# Nanobody mutations against a DUF1330 domain-containing protein

The target was a DUF1330 domain-containing protein from Actinomycetes.

Target sequence: MNIDEREALVLCCLLWAAPGHADDLSDYEDRVLSLLGDHDGAVVHRAIADGEDGRPNEVQIYRFGSRDALESYLSDPRRTAMSEERDRVIARTQLFPIRLTSGGGAS

Starting nanobody, numbered sequentially along the chain: EVQLVESGGGLVQAGGSLRLSCAASGFFFEIMPFGWYRQAPGKQRVVVASIHVFDGPYYPDSVKGRFTISRDNAKNTVYLQMNSLKPEDTAVYYCAKIEDYSGGEVAHWGQGTQVTVSS

The predicted pose of the binder on its target:
């Protein structure tokens, strides 16, 4: 009956690599996502897509324990120090809140 | 749903300052990309500032150093601080929710607030 309290802030992130940089995008994301644990955050799912016909190269779902935790991650100097690399390898990013449902997305 | 309500426009002398506010309604305001656009009489609507979650703010050269976009997550509000105003800054200013899905087009517009800079 109890709802998982960590469901308060769940985000979906769609990422498009710059031309020729799909592997570089994944390498960059490996590093920045490793920081989530320091900010009460976690990757729920990470999916690799083909990047064809306007589709993203990655779909990532994160959970944060609070809005303050998200803001802490966004302000982390280790993340922001990589901004030039981010600009070079990621052409487009979309980020939006979602709610996960039981049994809805696995098929 | 996103609702955007601008305020803070008005008449100001050249060299003066104004701060525009955009009150937004949304569940996760702090991750929403926003922009300020302006439309001068007889001209097209153009961006004058934008702010994204993972990136620093953007400003075209015509306003860089004079305009500052910011957000206050506690108040669900986006601001545009406009300093050293010139008569050329006269326009209707719009707050906008930016949509990256279709190549960066605006998803939602506010109704606009008039800024008039007199010489």
């Amino acid at each position: 009956m109890n709802i998982d309290e960590r469901e308060a802030l769940v985000l979906c992130c769609l990422l498009w690599a710059a031309p020729g940089h799909a592997d570089d995008l994944s390498d960059y994301e490996d590093r920045v996502l490793s920081l989530l644990g320091d900010h009460d955050g976690a990757v729920v799912h990470r999916a690799i897509a083909d990047g064809e016909d306007g589709r993203p190269n990655e779909v990532q779902i994160y959970r944060f324990g609070s809005r303050d935790a998200l803001e802490s991650y966004l302000s982390d100097p280790r993340r922001t120090a990589m901004s030039e690399e981010r600009d070079r390898v990621i052409a487009r990013t979309q980020l939006f809140p979602i709610r996960l449902t039981s049994g809805g997305g696995a098929s | 749903e996103v609702q955007l309500v601008e305020s803070g426009g008005g008449l100001v002398q050249a060299g003066g300052s104004l701060r525009l506010s955009c009150a937004a309604s949304g569940f996760f305001f702090e991750i929403m990309p926003f922009g300020w656009y302006r439309q001068a009489p007889g001209k097209q609507r153009v961006v004058v500032a934008s702010i994204h979650v993972f990136d620093g703010p953007y400003y075209p050269d015509s306003v860089k150093g004079r305009f500052t976009i910011s957000r206050d997550n506690a108040k669900n509000t986006v601001y545009l601080q406009m300093n050293s105003l010139k008569p050329e800054d006269t326009a209707v200013y719009y707050c906008a929710k930016i949509e990256d899905y279709s190549g960066g087009e605006v998803a939602h517009w506010g109704q606009g607030t008039q800024v008039t800079v007199s010489s």

All structures and binding effects described here were computed, not measured.

## V53A

The predicted effect of V53A on binding, judged against the starting design, was neutral. Val53 in the binder's CDR2 had rested against target Leu74 and Leu95. The variant could not be placed reliably, but the tie suggested that valine's extra bulk contributed little. The starting design remained the parent.

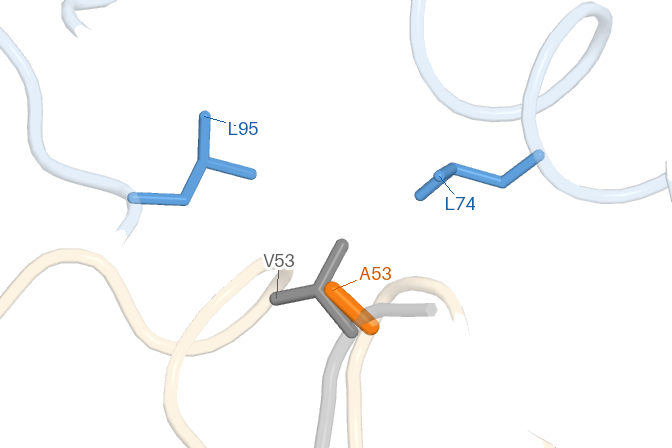
V53A beside target Leu74 and Leu95, with the old side chain in gray, the new one in orange and target residues in blue. Each close-up shows one of several predicted models, with close polar atoms joined by dashes; the text counts only contacts that most of the models share.

## E30L

The E30L variant was compared with the parent, and its predicted binding was judged equivalent. In CDR1, Glu30's salt bridge to target Arg67 gave way to leucine packing against target Leu70 and Glu71, while binder Asn73 gained a backbone hydrogen bond to Arg67. Gains and losses may have cancelled, and the parent stood.

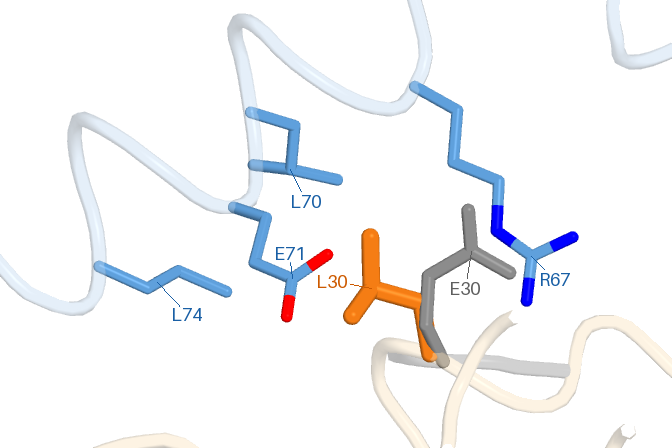
E30L among target Arg67, Leu70, Glu71 and Leu74.

## F28M

F28M in the binder produced modelled binding about equal to the parent's. Phe28 in CDR1 had lain against target Leu9, Arg67 and Pro97. Methionine may have been an adequate nonpolar substitute, though there was no dependable pose to show how. It was not adopted.

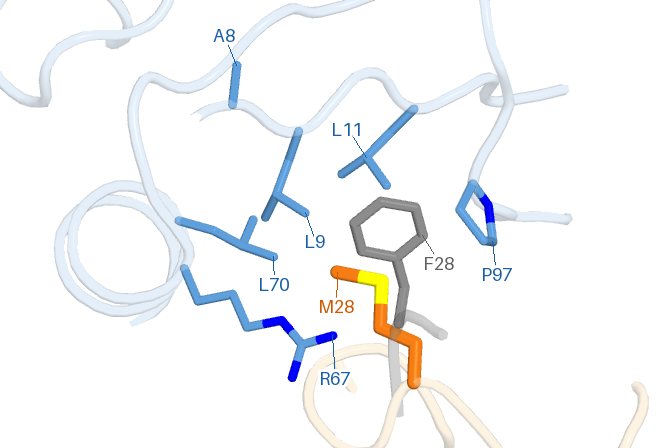
F28M near target Leu9, Leu11, Arg67, Leu70 and Pro97.

## Y101K

Y101K was, by prediction, a probable wash. Tyr101 in CDR3 had only grazed target Gln94, and lysine merely brushed target Arg92 and Gln94. In this pose the position seemed too peripheral to matter, and tyrosine stayed.

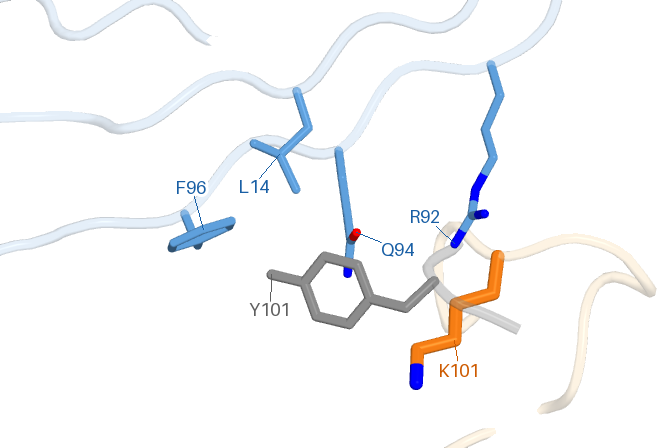
Y101K with target Leu14, Arg92, Gln94 and Phe96.

## D55G

In the calculations, D55G appeared to boost binding. Asp55 in CDR2 had formed a salt bridge with target Arg86 but also sat near the negative charge of target Asp87. Glycine hardly reached either, so relief from repulsion may have outweighed the lost bridge. This design became the parent.

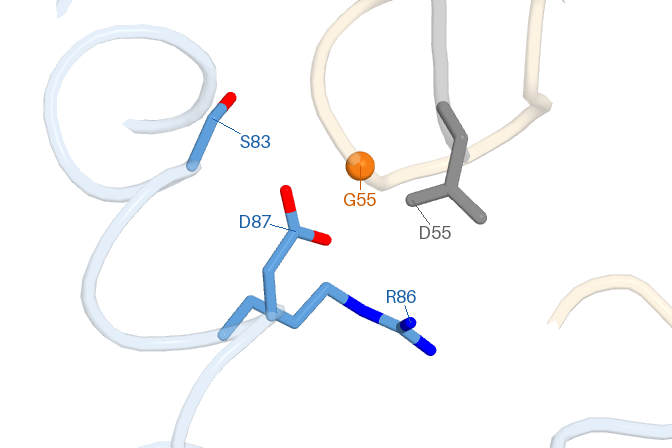
D55G beside target Ser83, Arg86 and Asp87.

## E30L + H52N + G56S

As a result of E30L + H52N + G56S, predicted affinity increased greatly. Binder position 30 exchanged its salt bridge with target Arg67 for packing on the target's helical residues Leu70, Glu71 and Leu74. In CDR2, position 52 made no lasting contact before or after, and position 56 lost its faint contact with target Ser83 and Asp87.

The nanobody also shifted. Its Phe28 reached target Leu70, and its Asp100 gained packing and a hydrogen bond with target Gln94. Binder Val53 left target Leu74, and binder Phe54 lost packing on target Leu95 and a backbone hydrogen bond to target Arg79. E30L alone had been neutral in an earlier parent, so no single mutation could be credited. All three were carried forward.

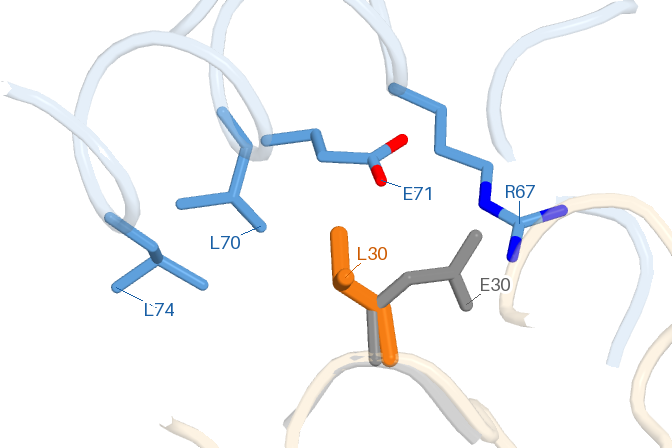
E30L with target Arg67, Leu70, Glu71 and Leu74.

## G103S

The effect of G103S, judged against the new parent, was a reduction in predicted binding. Neither residue at this CDR3 position engaged the target steadily. However, binder Asp100 traded its contacts with target Gln94 for packing on target Arg92, and binder Tyr101 left target Leu74. Glycine may have allowed a loop shape that serine disfavored, and it was retained.

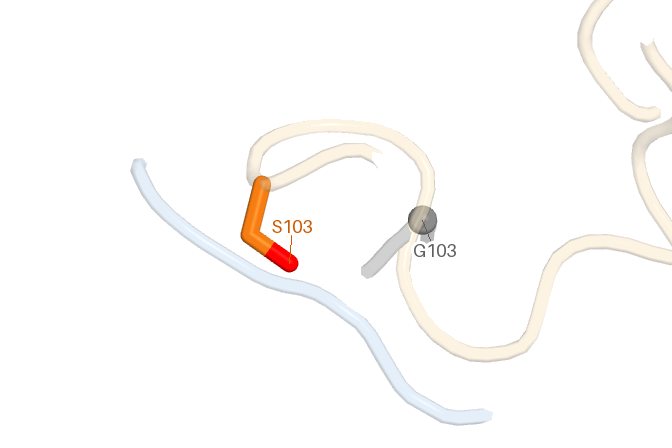
G103S, with the old binder laid onto the new pose and no target residue close enough to draw.

## F27V

The F27V variant was weighed against the parent, and its computed binding was judged far worse. Phe27 in CDR1 had only skimmed target Met1, too little to explain the drop, and valine made no stable contact. Binder Ile31 gained target Pro97, but CDR3 lost its Asp100 contacts with target Gln94 and its Tyr101 contact with target Leu74. The ring may have supported the binder's own loops.

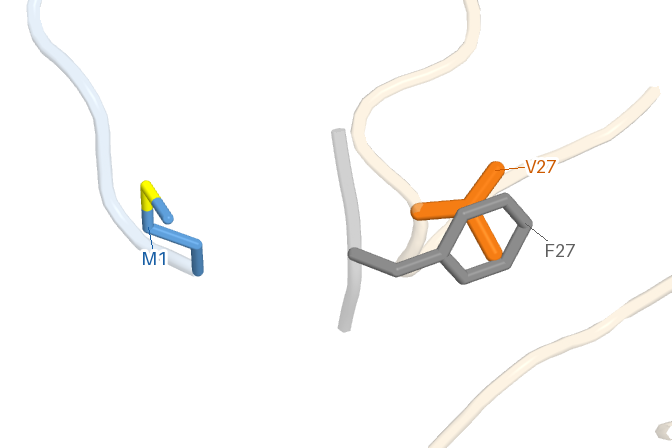
F27V near target Met1.

## L30S + Y101F + S102V

L30S + Y101F + S102V produced much looser modelled binding than the parent. Binder Ser30 hydrogen-bonded to target Glu71 but gave up target Leu70 and Leu74. In the parent, Tyr101 had nestled against target Leu74, Thr93 and Leu95, while Ser102 lay along target Arg92 and Thr93, bonding to the Thr93 backbone through both its backbone and its hydroxyl.

The pose moved, leaving binder Phe101 on target Gln94 and binder Val102 scarcely in contact. Losses at both helix and strand probably mattered, though their shares could not be separated.

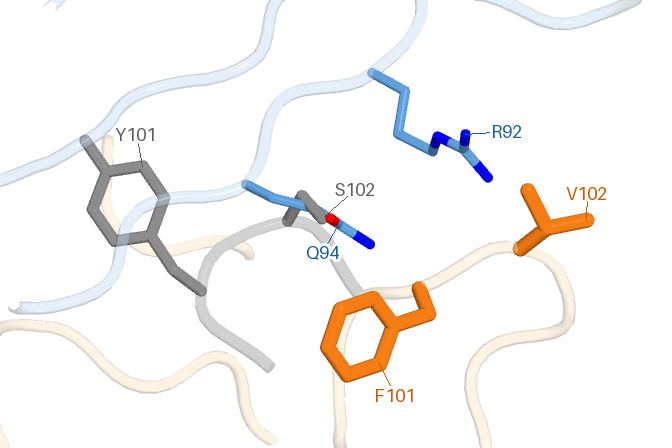
Y101F + S102V near target Arg92 and Gln94, with the old binder laid onto the new pose.

## S102N

S102N was, by prediction, a probable large impairment. The binder's asparagine hydrogen-bonded to target Arg86 and the backbone of target Ile90, replacing serine's pairing with target Thr93. Binder Asp100 also lost its hydrogen bond to target Gln94, and binder Tyr101 left target Leu74. The longer side chain seemed unable to keep CDR3 seated along the strand.

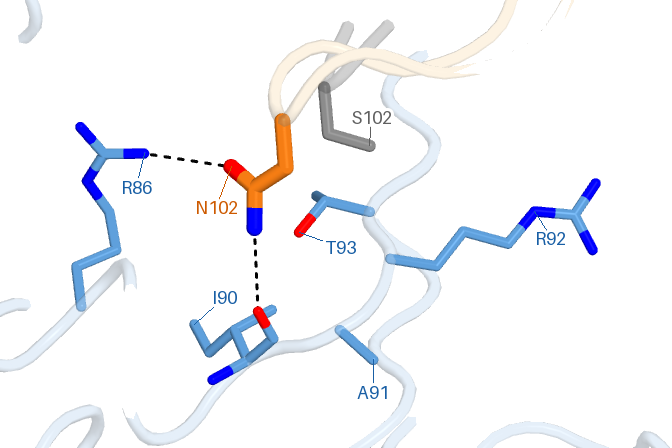
S102N with target Arg86, Ile90, Ala91, Arg92 and Thr93.

## F27V + L30F + F54D

In the calculations, F27V + L30F + F54D appeared to compromise binding severely. The parent's Leu30 had covered target Leu70, Glu71 and Leu74, and its Phe54 had leaned on target Arg86. No trustworthy pose emerged for comparison. F27V had been very damaging alone, so the design said little about the other two mutations.

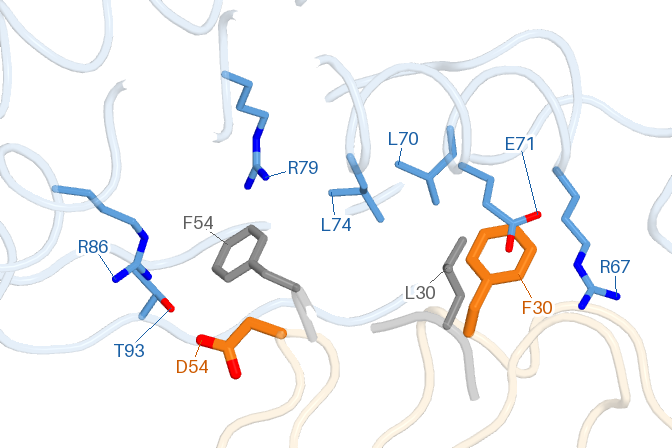
L30F + F54D with target residues including Leu70, Glu71, Leu74 and Arg86.

## P33D

As a result of P33D, predicted affinity fell sharply. Neither residue at this CDR1 position held a target contact. Despite some new packing elsewhere, binder Phe28 lost target Leu70 and Pro97, and binder Asp100 lost its salt bridge to target Arg92. Removing proline's rigidity, or adding a charge, may have disturbed the loops.

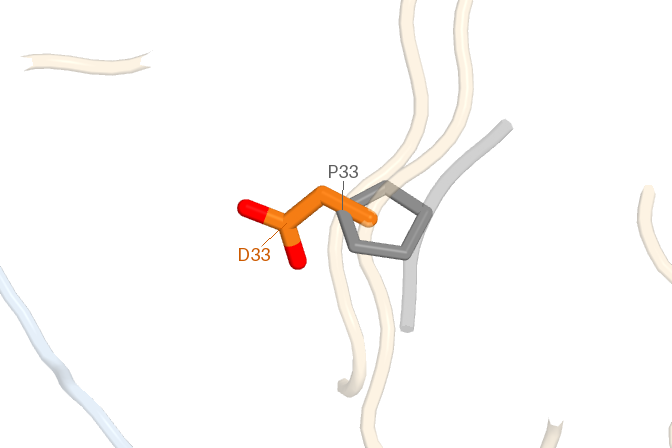
P33D, with no target residue near enough to be shown.

## G26L + F27N + F54N

The predicted effect of G26L + F27N + F54N on binding was a large reduction from the parent. Binder Gly26 and Phe27 had been at the fringe, near target Met1, and binder Phe54 against target Arg86. The variant's placement was uncertain, so contacts gave no explanation, although the result echoed the earlier loss of Phe27.

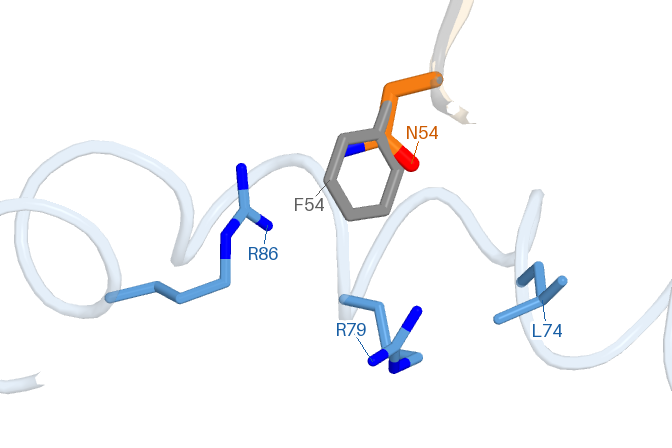
F54N near target Leu74, Arg79 and Arg86, with the variant laid onto the earlier design's pose.

## F27I + F28Y + L30I

The F27I + F28Y + L30I variant was set against the parent, and its predicted binding was judged far worse. Binder Phe28 had occupied a largely nonpolar patch of target Ile3, Leu9, Leu11, Arg67, Leu70 and Pro97, next to binder Leu30 on the helix. With no reliable pose, the added hydroxyl, the altered branching and the loss of Phe27 all remained possible causes.

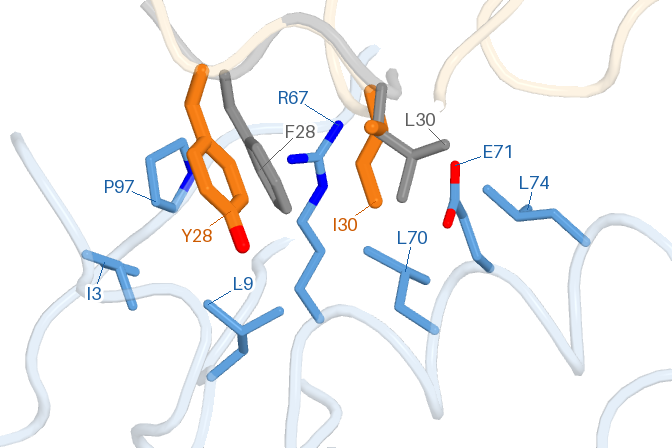
F28Y + L30I among target Ile3, Leu9, Arg67, Leu70, Glu71, Leu74 and Pro97.

## F27Y

F27Y in the binder produced much looser computed binding than the parent. It added only a hydroxyl to a ring that had hardly met target Met1, yet no convincing pose was found. Together with F27V, this suggested a need for phenylalanine's particular shape and nonpolar tip, which target contacts did not explain.

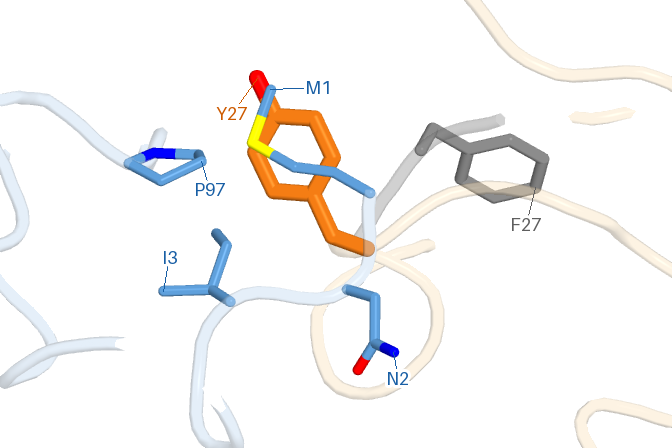
F27Y near target Met1, Asn2, Ile3 and Pro97, with the variant laid onto the earlier design's pose.

## L30S + Y101F + S102T

L30S + Y101F + S102T was modelled as a probable impairment. Binder Ser30 again bonded to target Glu71 while losing the neighboring leucines. In a shifted pose, binder Phe101 moved to target Phe96, Thr102 in the same loop had no persistent partner, and Asp100 lost its bonds to target Arg92 and Gln94. New CDR1 and CDR2 packing apparently did not compensate. Threonine kept a hydroxyl, but its branching may have hindered the strand pairing.

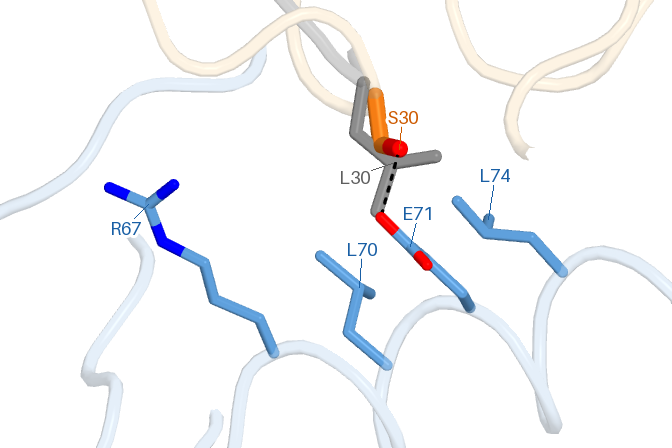
L30S beside target Arg67, Leu70, Glu71 and Leu74.

## G26D

In the calculations, G26D appeared to weaken binding greatly. Binder Gly26 had made only glancing contact with target Met1, and the variant could not be positioned with confidence. Contacts did not account for the loss, but CDR1 may have needed a backbone conformation most accessible to glycine.

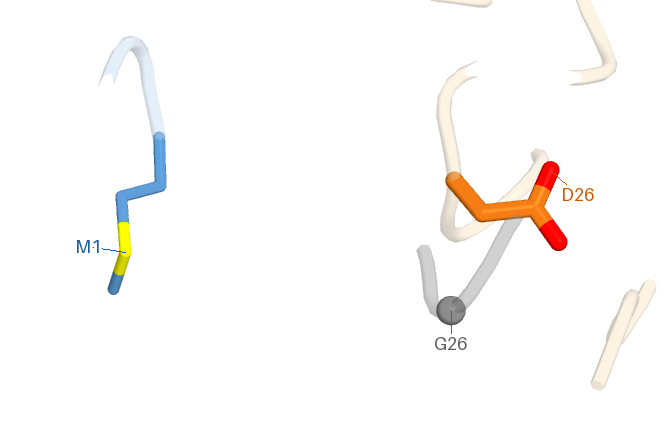
G26D near target Met1.

## Y101F

With Y101F, predicted affinity held. The binder's phenylalanine sat against target Leu74, Thr93 and Leu95 just as tyrosine had, so the hydroxyl seemed dispensable. This pointed to positions 30 and 102 as the likelier sources of loss in the triple mutants containing Y101F. The parent kept tyrosine.

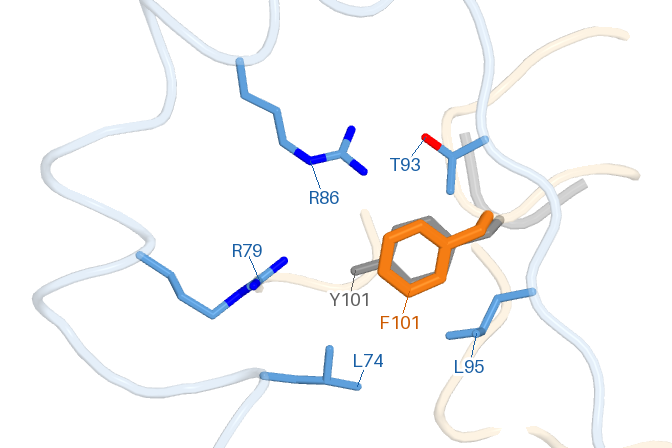
Y101F with target Leu74, Arg79, Arg86, Thr93 and Leu95.

## F28L

The effect of F28L, judged against the parent, was an improvement in predicted binding. Binder Phe28 had touched target Ile3, Leu9, Leu11, Arg67, Leu70 and Pro97. Leucine kept only Pro97, while binder Leu30 gained packing on Arg67. The reduced contact did not readily explain a gain, though a smaller residue may have let CDR1 settle against the helix. The mutation was kept.

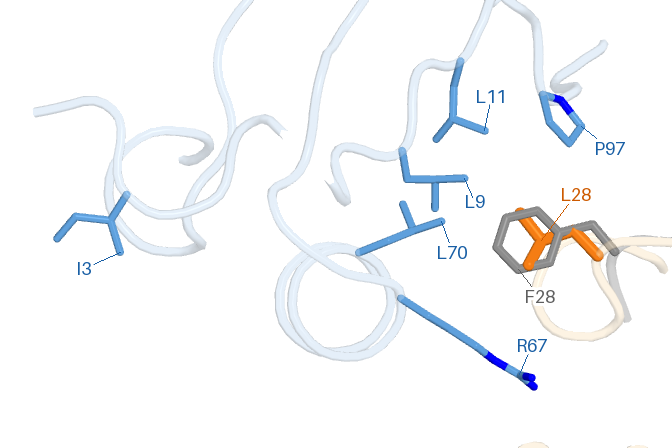
F28L among target Ile3, Leu9, Leu11, Arg67, Leu70 and Pro97.

## F28L + E30L + H52N + D55G + G56S

The best design carried these five mutations and was predicted to bind far better than the starting nanobody, with moderate confidence in its modelled interface.

Final sequence: EVQLVESGGGLVQAGGSLRLSCAASGFLFLIMPFGWYRQAPGKQRVVVASINVFGSPYYPDSVKGRFTISRDNAKNTVYLQMNSLKPEDTAVYYCAKIEDYSGGEVAHWGQGTQVTVSS

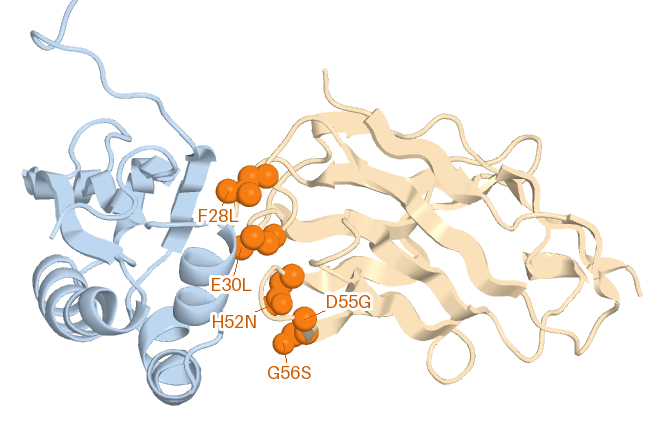
The whole final complex, with the target in pale blue, the binder in pale orange and side chains that differ from the start as orange spheres.

## What the predictions favored

On the target's helix and the nonpolar surface beside it, the predictions favored aliphatic side chains in CDR1. Binder Leu30 lay across target Arg67, Leu70, Glu71 and Leu74, with Leu28 on target Pro97 and Ile31 on target Leu95. The binder's framework added hydrogen bonds, from Asn73 to target Arg67 and Glu71 and from Asn76 to Arg67.

Along the target's strand, they favored a closely seated CDR3. Acidic Asp100 paired with target Arg92 and Gln94, a tyrosine or phenylalanine ring at 101 covered target Leu74, Thr93 and Leu95, and a small serine at 102 bonded to the backbone of target Thr93. In CDR2, Phe54 rested on target Arg86, and glycine was preferred to aspartate at 55, near target Asp87. Binder Asn52 and Ser56 were supported only in combination with Leu30.

The predictions argued against larger residues at binder position 102 and, less directly, against serine at 30. They also disfavored every design that replaced binder Gly26, Phe27, Pro33 or Gly103. These residues made little or no contact with the target, but may have held the loops in the shape that the interface required.